Interviewer: The target is an HP domain-containing protein from Bilateria, and the binder is a nanobody.

Target sequence: ALTEIFGSKAVLVQDALRRLCKTRYSREEIMSRPLPEGVDPHRLETYLNDEDFLQILAMTREEFYQLPGWKQINWKKSKGLF

Starting nanobody: QVQLVESGGGVVQPGRSLRLSCAASGFTSNINRMGWYRQAPGKQRELVASIYVKVGYLNYADSVKGRFTISRDNSKNTMYLQMNSLKPEDTAVYYCARRVFDPDADDPFKTYWGQGTQVTVSS

The two are predicted to dock like this:
Amino acid sequence: ALTEIFGSKAVLVQDALRRLCKTRYSREEIMSRPLPEGVDPHRLETYLNDEDFLQILAMTREEFYQLPGWKQINWKKSKGLF
Amino acid sequence: QVQLVESGGGVVQPGRSLRLSCAASGFTSNINRMGWYRQAPGKQRELVASIYVKVGYLNYADSVKGRFTISRDNSKNTMYLQMNSLKPEDTAVYYCARRVFDPDADDPFKTYWGQGTQVTVSS
Repeated sequence: ALTEIFGSKAVLVQDALRRLCKTRYSREEIMSRPLPEGVDPHRLETYLNDEDFLQILAMTREEFYQLPGWKQINWKKSKGLF
Repeated sequence: QVQLVESGGGVVQPGRSLRLSCAASGFTSNINRMGWYRQAPGKQRELVASIYVKVGYLNYADSVKGRFTISRDNSKNTMYLQMNSLKPEDTAVYYCARRVFDPDADDPFKTYWGQGTQVTVSS
């Protein structure tokens, strides 16, 4: 297995890959700076669960993505998701 | 013409309960959120409770959590606010509101307000 090839370094690589694949973060993690490692600052809303999304953006995901792209960007900026 | 009509306000002693109703008519637009707001003399209007219509998520002001309950009856197009354990600081004009979502408008949200109903909590 990969863990025996590099020992403790394989564990660190697996941890880094796990952080890059993480799809959900708390609202505190996303609304605070610095952002967690591996988080794309252009897609902050995608990391929120549905309840946090609704409370922060004041609309559902379905409603939000009906907005034109420039409105999406402006709306996220107004709510601190940038 | 859209219309929101509140009822159920009144004068009550501390610790008592009231139930507010908000009957709606004339709405044909995509309703995003329904809610209750209140405004005490000399203060800004504040959110008390809301429902995000499509998903049913409820939101309450910290000052009313555990005492107030928002609900609705879609068959009667009516929203309710059950207010228990009322305190003098709950004294205010209570307004119901509906927020319409239009993704093509410059501001995607437009809020419609009722006329308000007075709630007075005093000994």

Where do the two meet?

Designer: Every structure and outcome here is a prediction, with no binding measurement behind it. Numbering runs sequentially along each chain, not by an antibody scheme.

The site spans helices and loops. The target offers nonpolar surface at Leu54, Ala58, Met59, Leu67 and Trp75, alongside polar residues including Glu51, Thr60, Glu63 and Lys71. The nanobody's CDR1 hydrogen bonds to Glu63, CDR2 covers Glu51, Leu54, Ala58 and Thr60, and CDR3 reaches from Ala58 and Met59 across to Lys71 and Trp75.

Interviewer: The first trial is Pro108Met, in CDR3. What happens?

Designer: The design ranks higher and becomes the working design. Proline touches only the target's Leu67, whereas methionine also reaches Met59 and Trp75. A long, flexible, nonpolar side chain plausibly covers more of this hydrophobic patch.

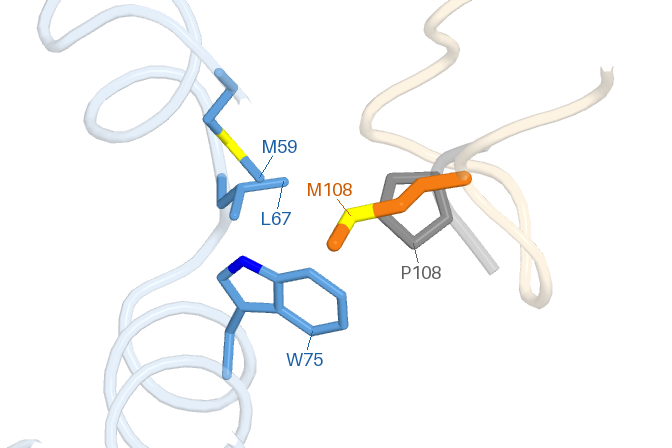
Pro108Met, with the old side chain gray, the new one orange, and target Met59, Leu67 and Trp75 blue. Only one of the repeated predictions is pictured each time, with dashes for its possible hydrogen bonds; the text goes by what most predictions agree on, which may be fewer bonds.

Interviewer: What about Pro103Tyr with Ala105Gly, both in CDR3?

Designer: The modelled interface improves, and both mutations join the working design. Both positions keep their backbone hydrogen bonds to target Lys71, and the tyrosine rests against target Leu67. Binder Asp102 gains a backbone bond to Lys71, and binder Lys54 meets target Thr60 and Glu63. In exchange, binder Arg99 loses its bond to target Ala58, and binder Phe101 leaves Leu67. Replacing proline and introducing glycine may let the loop settle around Lys71, though this trial cannot divide the credit.

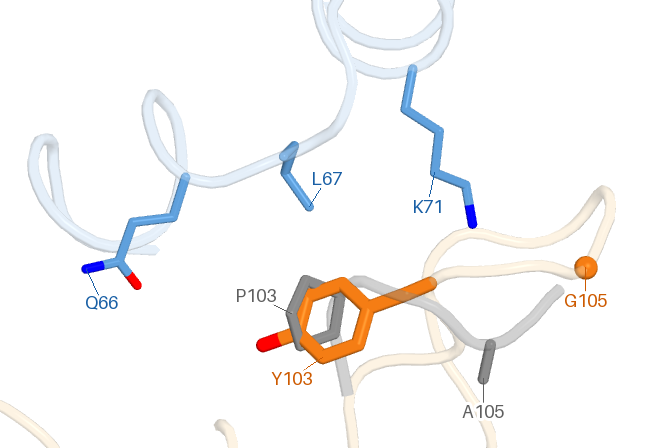
Pro103Tyr and Ala105Gly beside target Gln66, Leu67 and Lys71.

Interviewer: And Phe101Leu with Met108Pro?

Designer: The rank is about the same, so the working design stays. In CDR3, leucine keeps phenylalanine's contacts with target Met59 and Glu63. Proline now reaches target Met59, Leu67 and Trp75, missing only the Lys71 contact that methionine makes in the working design. Binder Asn32 and Arg99 regain hydrogen bonds, while binder Lys54 loses target Thr60 and a salt bridge to Glu62. These shifts may cancel, and methionine's earlier advantage may depend on the surrounding loop.

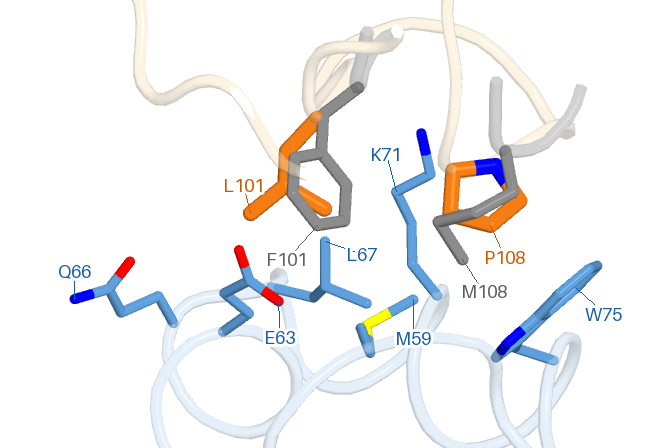
Phe101Leu and Met108Pro with target Met59, Glu63, Leu67, Lys71 and Trp75.

Interviewer: How does Arg99Gln with Tyr103Pro fare?

Designer: It is inferior by the score. In CDR3, arginine only grazes target Ala58, and glutamine makes no lasting contact. Proline keeps the backbone bond to target Lys71 but gives up tyrosine's packing against Leu67. Binder Tyr52 and Lys54 also lose packing, although Lys54 gains a salt bridge to target Glu63. Losing the aromatic ring is a plausible cause, but the mutations are not separated.

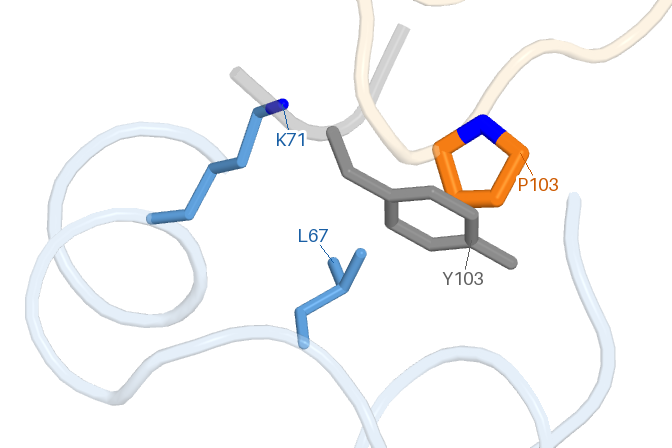
Tyr103Pro beside target Leu67 and Lys71.

Interviewer: What does Asn32Lys do in CDR1?

Designer: It ranks far lower. In the working design, asparagine hydrogen bonds to the backbone of target Ala58. With lysine, the nanobody cannot be placed reliably, so there are no new contacts to read. My inference is that a short, neutral amide fits against that backbone where a long, charged chain does not.

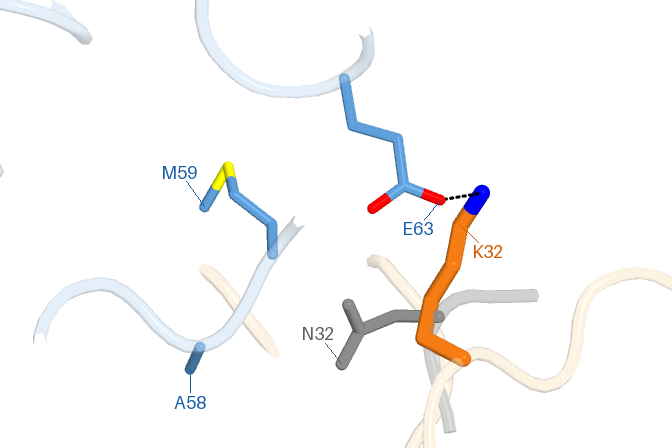
Asn32Lys near target Ala58, Met59 and Glu63.

Interviewer: Next comes Tyr57Ala with Arg99Lys.

Designer: The score is essentially level, and neither is kept. In CDR2, Tyr57 hydrogen bonds to target Glu51 and Gln55 and lies against Glu51 and Leu54, while alanine merely brushes Leu54. Lysine at 99 finds no stable partner, and binder Phe109 loses target Ala58 and Met59. The contacts do not explain why so much can go at no apparent cost.

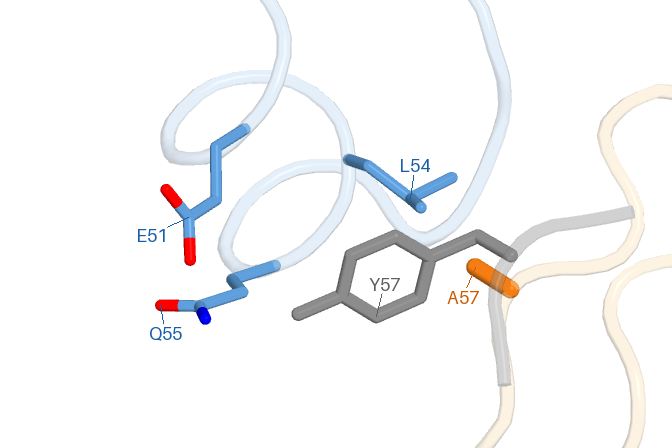
Tyr57Ala with target Glu51, Leu54 and Gln55.

Interviewer: What follows from Tyr52Leu and Asp107Glu?

Designer: The modelled interaction gets weaker. In CDR2, leucine still touches target Leu54 and Ala58, and in CDR3, glutamate keeps the backbone bond to target Lys71. The visible loss is at binder Tyr57, which gives up target Glu51 and Leu54, while binder Val55 picks up Leu54. The ring at 52 may help position Tyr57, but Tyr57 seemed dispensable in the previous trial, so the cause remains uncertain.

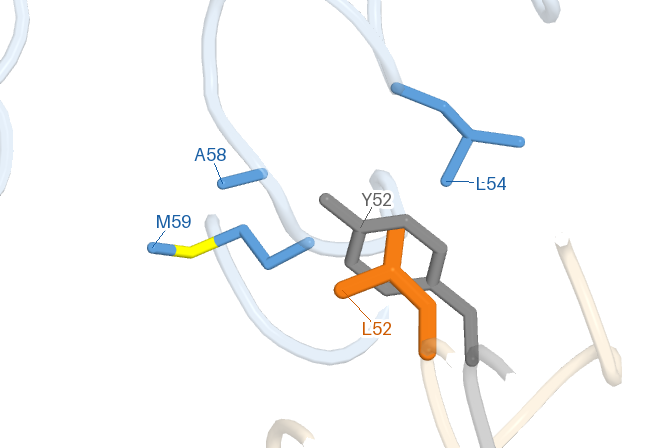
Tyr52Leu beside target Leu54, Ala58 and Met59.

Interviewer: And Asp102Tyr with Phe109Val, in CDR3?

Designer: This variant is expected to be a much weaker binder. In the working design, Asp102 bonds through its backbone to target Lys71, and Phe109 sits against target Ala58, Met59 and Trp75. The variant has no dependable placement. Valine may be too small to span that nonpolar surface, or a bulky tyrosine may disturb the loop.

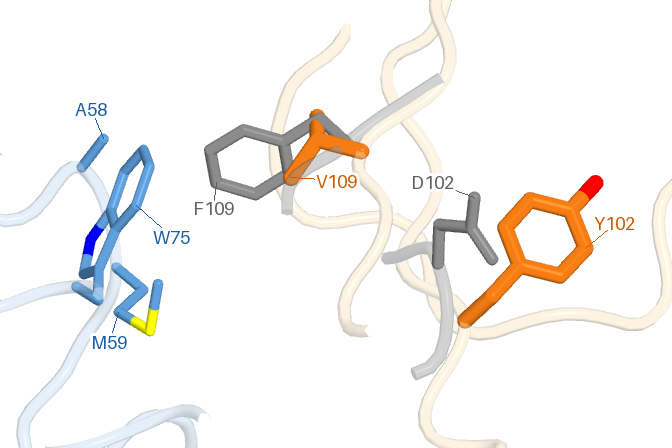
Asp102Tyr and Phe109Val laid onto the earlier design's pose, with target Ala58, Met59 and Trp75.

Interviewer: What about Gly105Asp alone?

Designer: The modelled interface deteriorates sharply. Glycine's backbone hydrogen bonds to target Lys71, whereas aspartate holds no lasting contact, and the backbone bonds from binder Asp102 and Asp107 to Lys71 vanish too. An acid near a lysine might look attractive, but this lysine is held by the loop's main chain. Adding the side chain probably changes the shape needed for that.

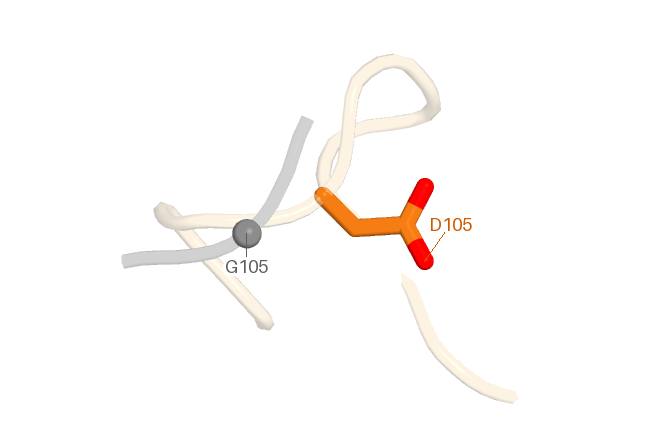
Gly105Asp, with the old binder laid onto the new pose and no target residue close enough to draw.

Interviewer: How does Arg99Phe compare?

Designer: It ranks about level and is not adopted. Arginine's slight touch on target Ala58 goes, the new ring finds no steady partner, and binder Phe109 loses target Met59. Since a charge can be swapped for an aromatic ring with little effect, position 99 seems to contribute little here.

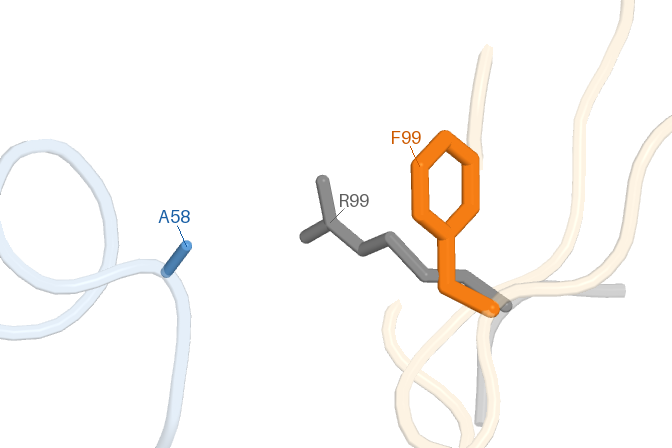
Arg99Phe near target Ala58.

Interviewer: Then Phe101Ala with Met108Val?

Designer: The rank hardly moves, and the working design stands. Alanine loses phenylalanine's contacts with target Met59 and Glu63, and valine keeps only Trp75 of methionine's partners. Binder Lys54 and Val55 lose contacts too. However, hydrogen bonds appear from binder Asn32, Arg99 and Tyr103 to target Glu63, Ala58 and Gln66, respectively. These may offset the lost packing.

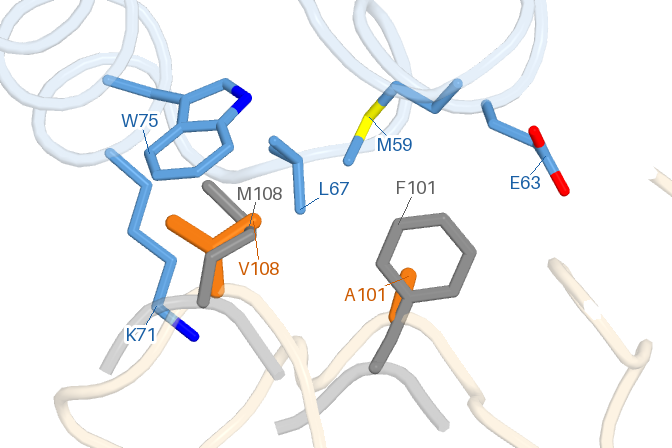
Phe101Ala and Met108Val with target Met59, Glu63, Leu67, Lys71 and Trp75.

Interviewer: What does Gly105Leu give?

Designer: It ranks lower. Glycine's backbone bond to target Lys71 disappears along with those of binder Asp102 and Asp107, and binder Met108 leaves target Met59. Leucine makes no stable contact in return. Because it is uncharged, charge alone is unlikely to explain why aspartate breaks the same bonds.

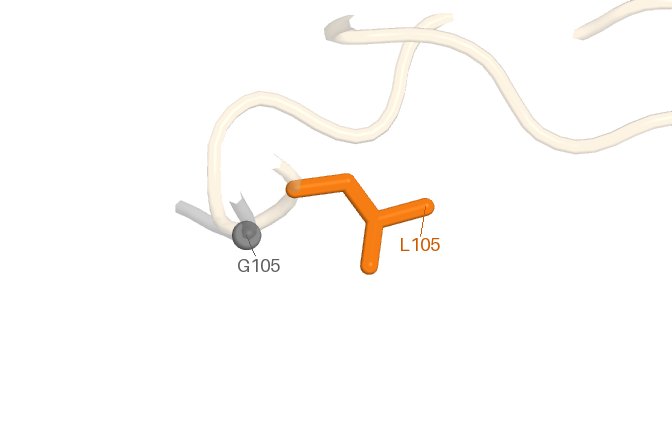
Gly105Leu, showing the old binder laid onto the new pose, with no target residue near enough to draw.

Interviewer: And Asn32Val with Phe109Val?

Designer: That pair is far inferior by the score, and no trustworthy complex emerges. Valine at 32 has no amide to bond to the backbone of target Ala58, and valine at 109 lacks the ring that covers target Ala58, Met59 and Trp75. Either loss, or both, could be responsible.

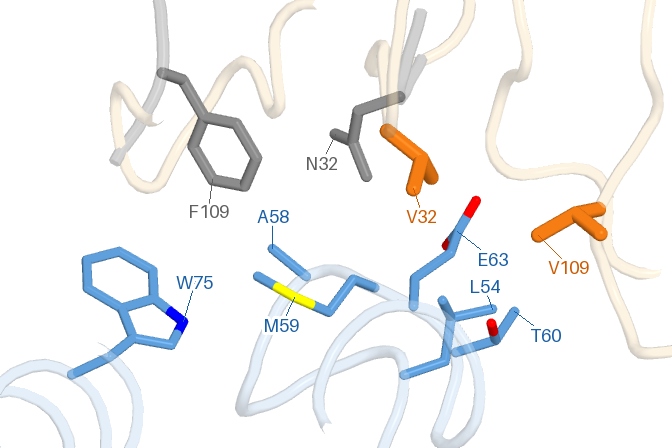
Asn32Val and Phe109Val with target Leu54, Ala58, Met59, Thr60, Glu63 and Trp75.

Interviewer: What happens with Tyr57Thr and Phe109Ile?

Designer: The modelled interaction gets much weaker, and the nanobody's position becomes uncertain. The pair removes the ring facing target Glu51, Leu54 and Gln55 and the one facing Ala58, Met59 and Trp75. Since alanine is tolerated at 57 in another pairing, suspicion falls on 109, where a branched aliphatic chain may be a poor substitute for a flat ring.

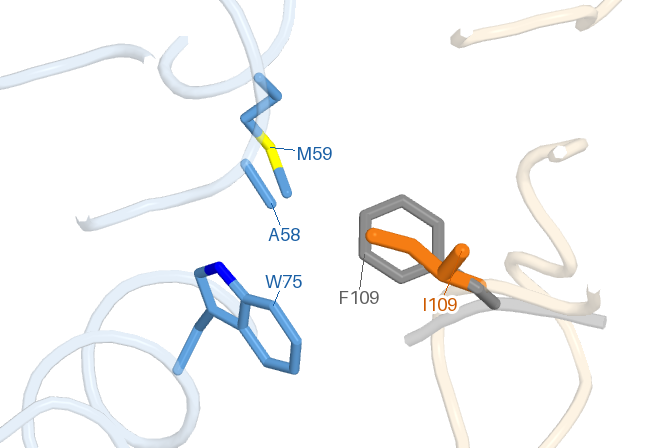
Phe109Ile beside target Ala58, Met59 and Trp75.

Interviewer: How about Gly105Ala, which restores the starting residue?

Designer: It is expected to be a weaker binder. Alanine makes no lasting contact, binder positions 102, 105 and 107 lose their backbone bonds to target Lys71, and binder Met108 loses target Met59. This isolates glycine's value in the working design. Alanine does bond to Lys71 in the starting loop, but with Tyr103 present, the loop may need backbone angles or close spacing that even a methyl group disfavors.

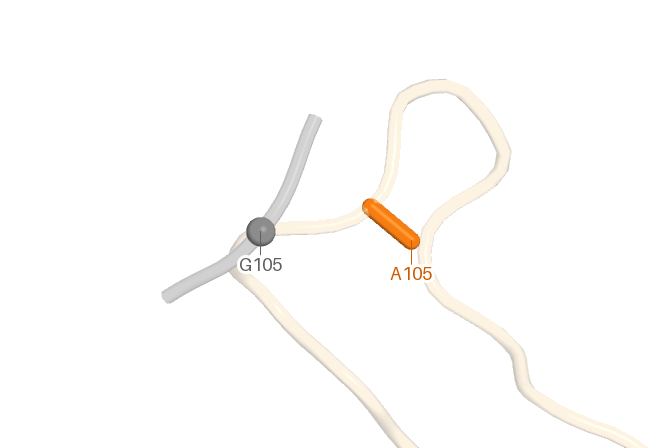
Gly105Ala, with the old binder laid onto the new pose and no target residue within drawing range.

Interviewer: What does Met108Ile change?

Designer: The score is much the same, so methionine stays. Isoleucine keeps target Lys71 and Trp75 but loses Met59 and Leu67, and binder Lys54 comes away from target Glu63. Methionine, proline, valine and isoleucine all touch Trp75 in similarly ranked designs, which suggests that this nonpolar contact may be enough.

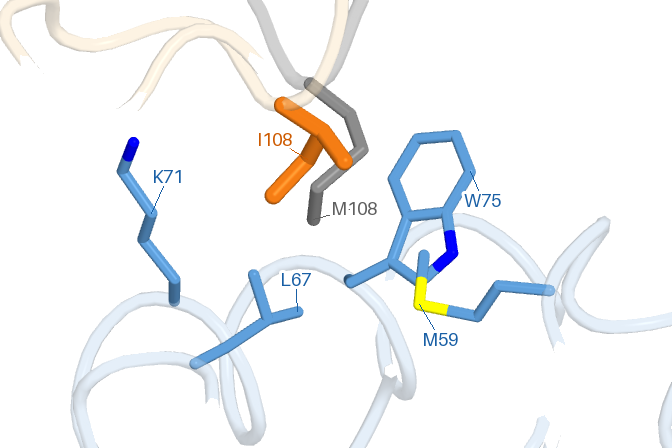
Met108Ile with target Met59, Leu67, Lys71 and Trp75.

Interviewer: And Arg99Gln with Phe109Tyr?

Designer: The design ranks far lower, with no reliable arrangement against the target. Arg99 only skims target Ala58 and tolerates other replacements, so the likelier cause is tyrosine's hydroxyl, which may crowd the nonpolar surface of target Ala58, Met59 and Trp75. Still, both variants carrying Gln99 rank lower, so it cannot be cleared.

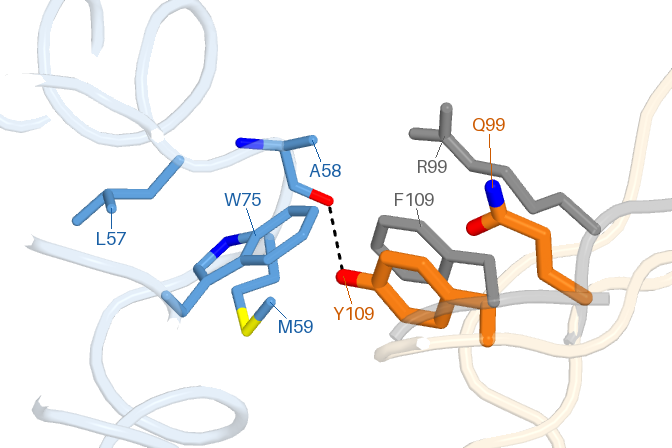
Arg99Gln and Phe109Tyr near target Leu57, Ala58, Met59 and Trp75.

Interviewer: Which design is best overall?

Designer: The one from the second trial, carrying Pro103Tyr, Ala105Gly and Pro108Met. It ranks far higher than the start, and its interface is predicted with moderate confidence.

Final sequence: QVQLVESGGGVVQPGRSLRLSCAASGFTSNINRMGWYRQAPGKQRELVASIYVKVGYLNYADSVKGRFTISRDNSKNTMYLQMNSLKPEDTAVYYCARRVFDYDGDDMFKTYWGQGTQVTVSS

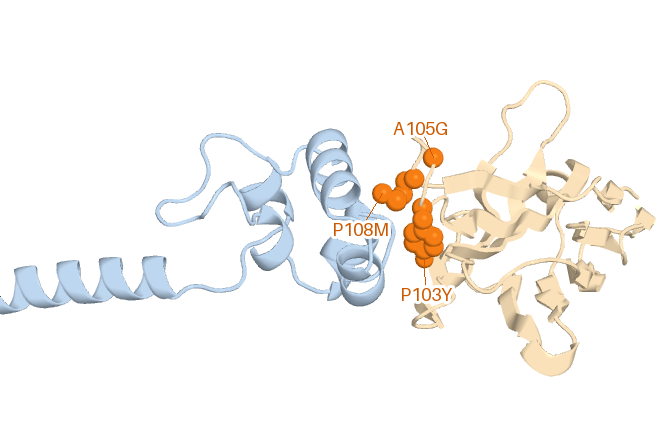
The whole final complex, with the target pale blue, the binder pale orange, and side chains that differ from the start as orange spheres.

Interviewer: So what does this target want from a binder?

Designer: The predictions favor a CDR3 that holds target Lys71 through the backbone of binder positions 102, 103, 105 and 107. That calls for glycine at 105, and probably tyrosine at 103 against target Leu67. They also favor the small amide of binder Asn32 at the backbone of target Ala58, and binder Phe109 over target Ala58, Met59 and Trp75. Every variant replacing Phe109 ranks far lower, although each carries a second mutation.

Binder position 108 suits a nonpolar side chain that reaches target Trp75, with methionine making the broadest contact. Positions 57, 99 and 101 appear more forgiving, while Tyr52 and Asp107 are safest kept, since changing them together lowers the rank. Above all, the predictions argue against a side chain at 105, lysine at 32, and a smaller or more polar residue at 109.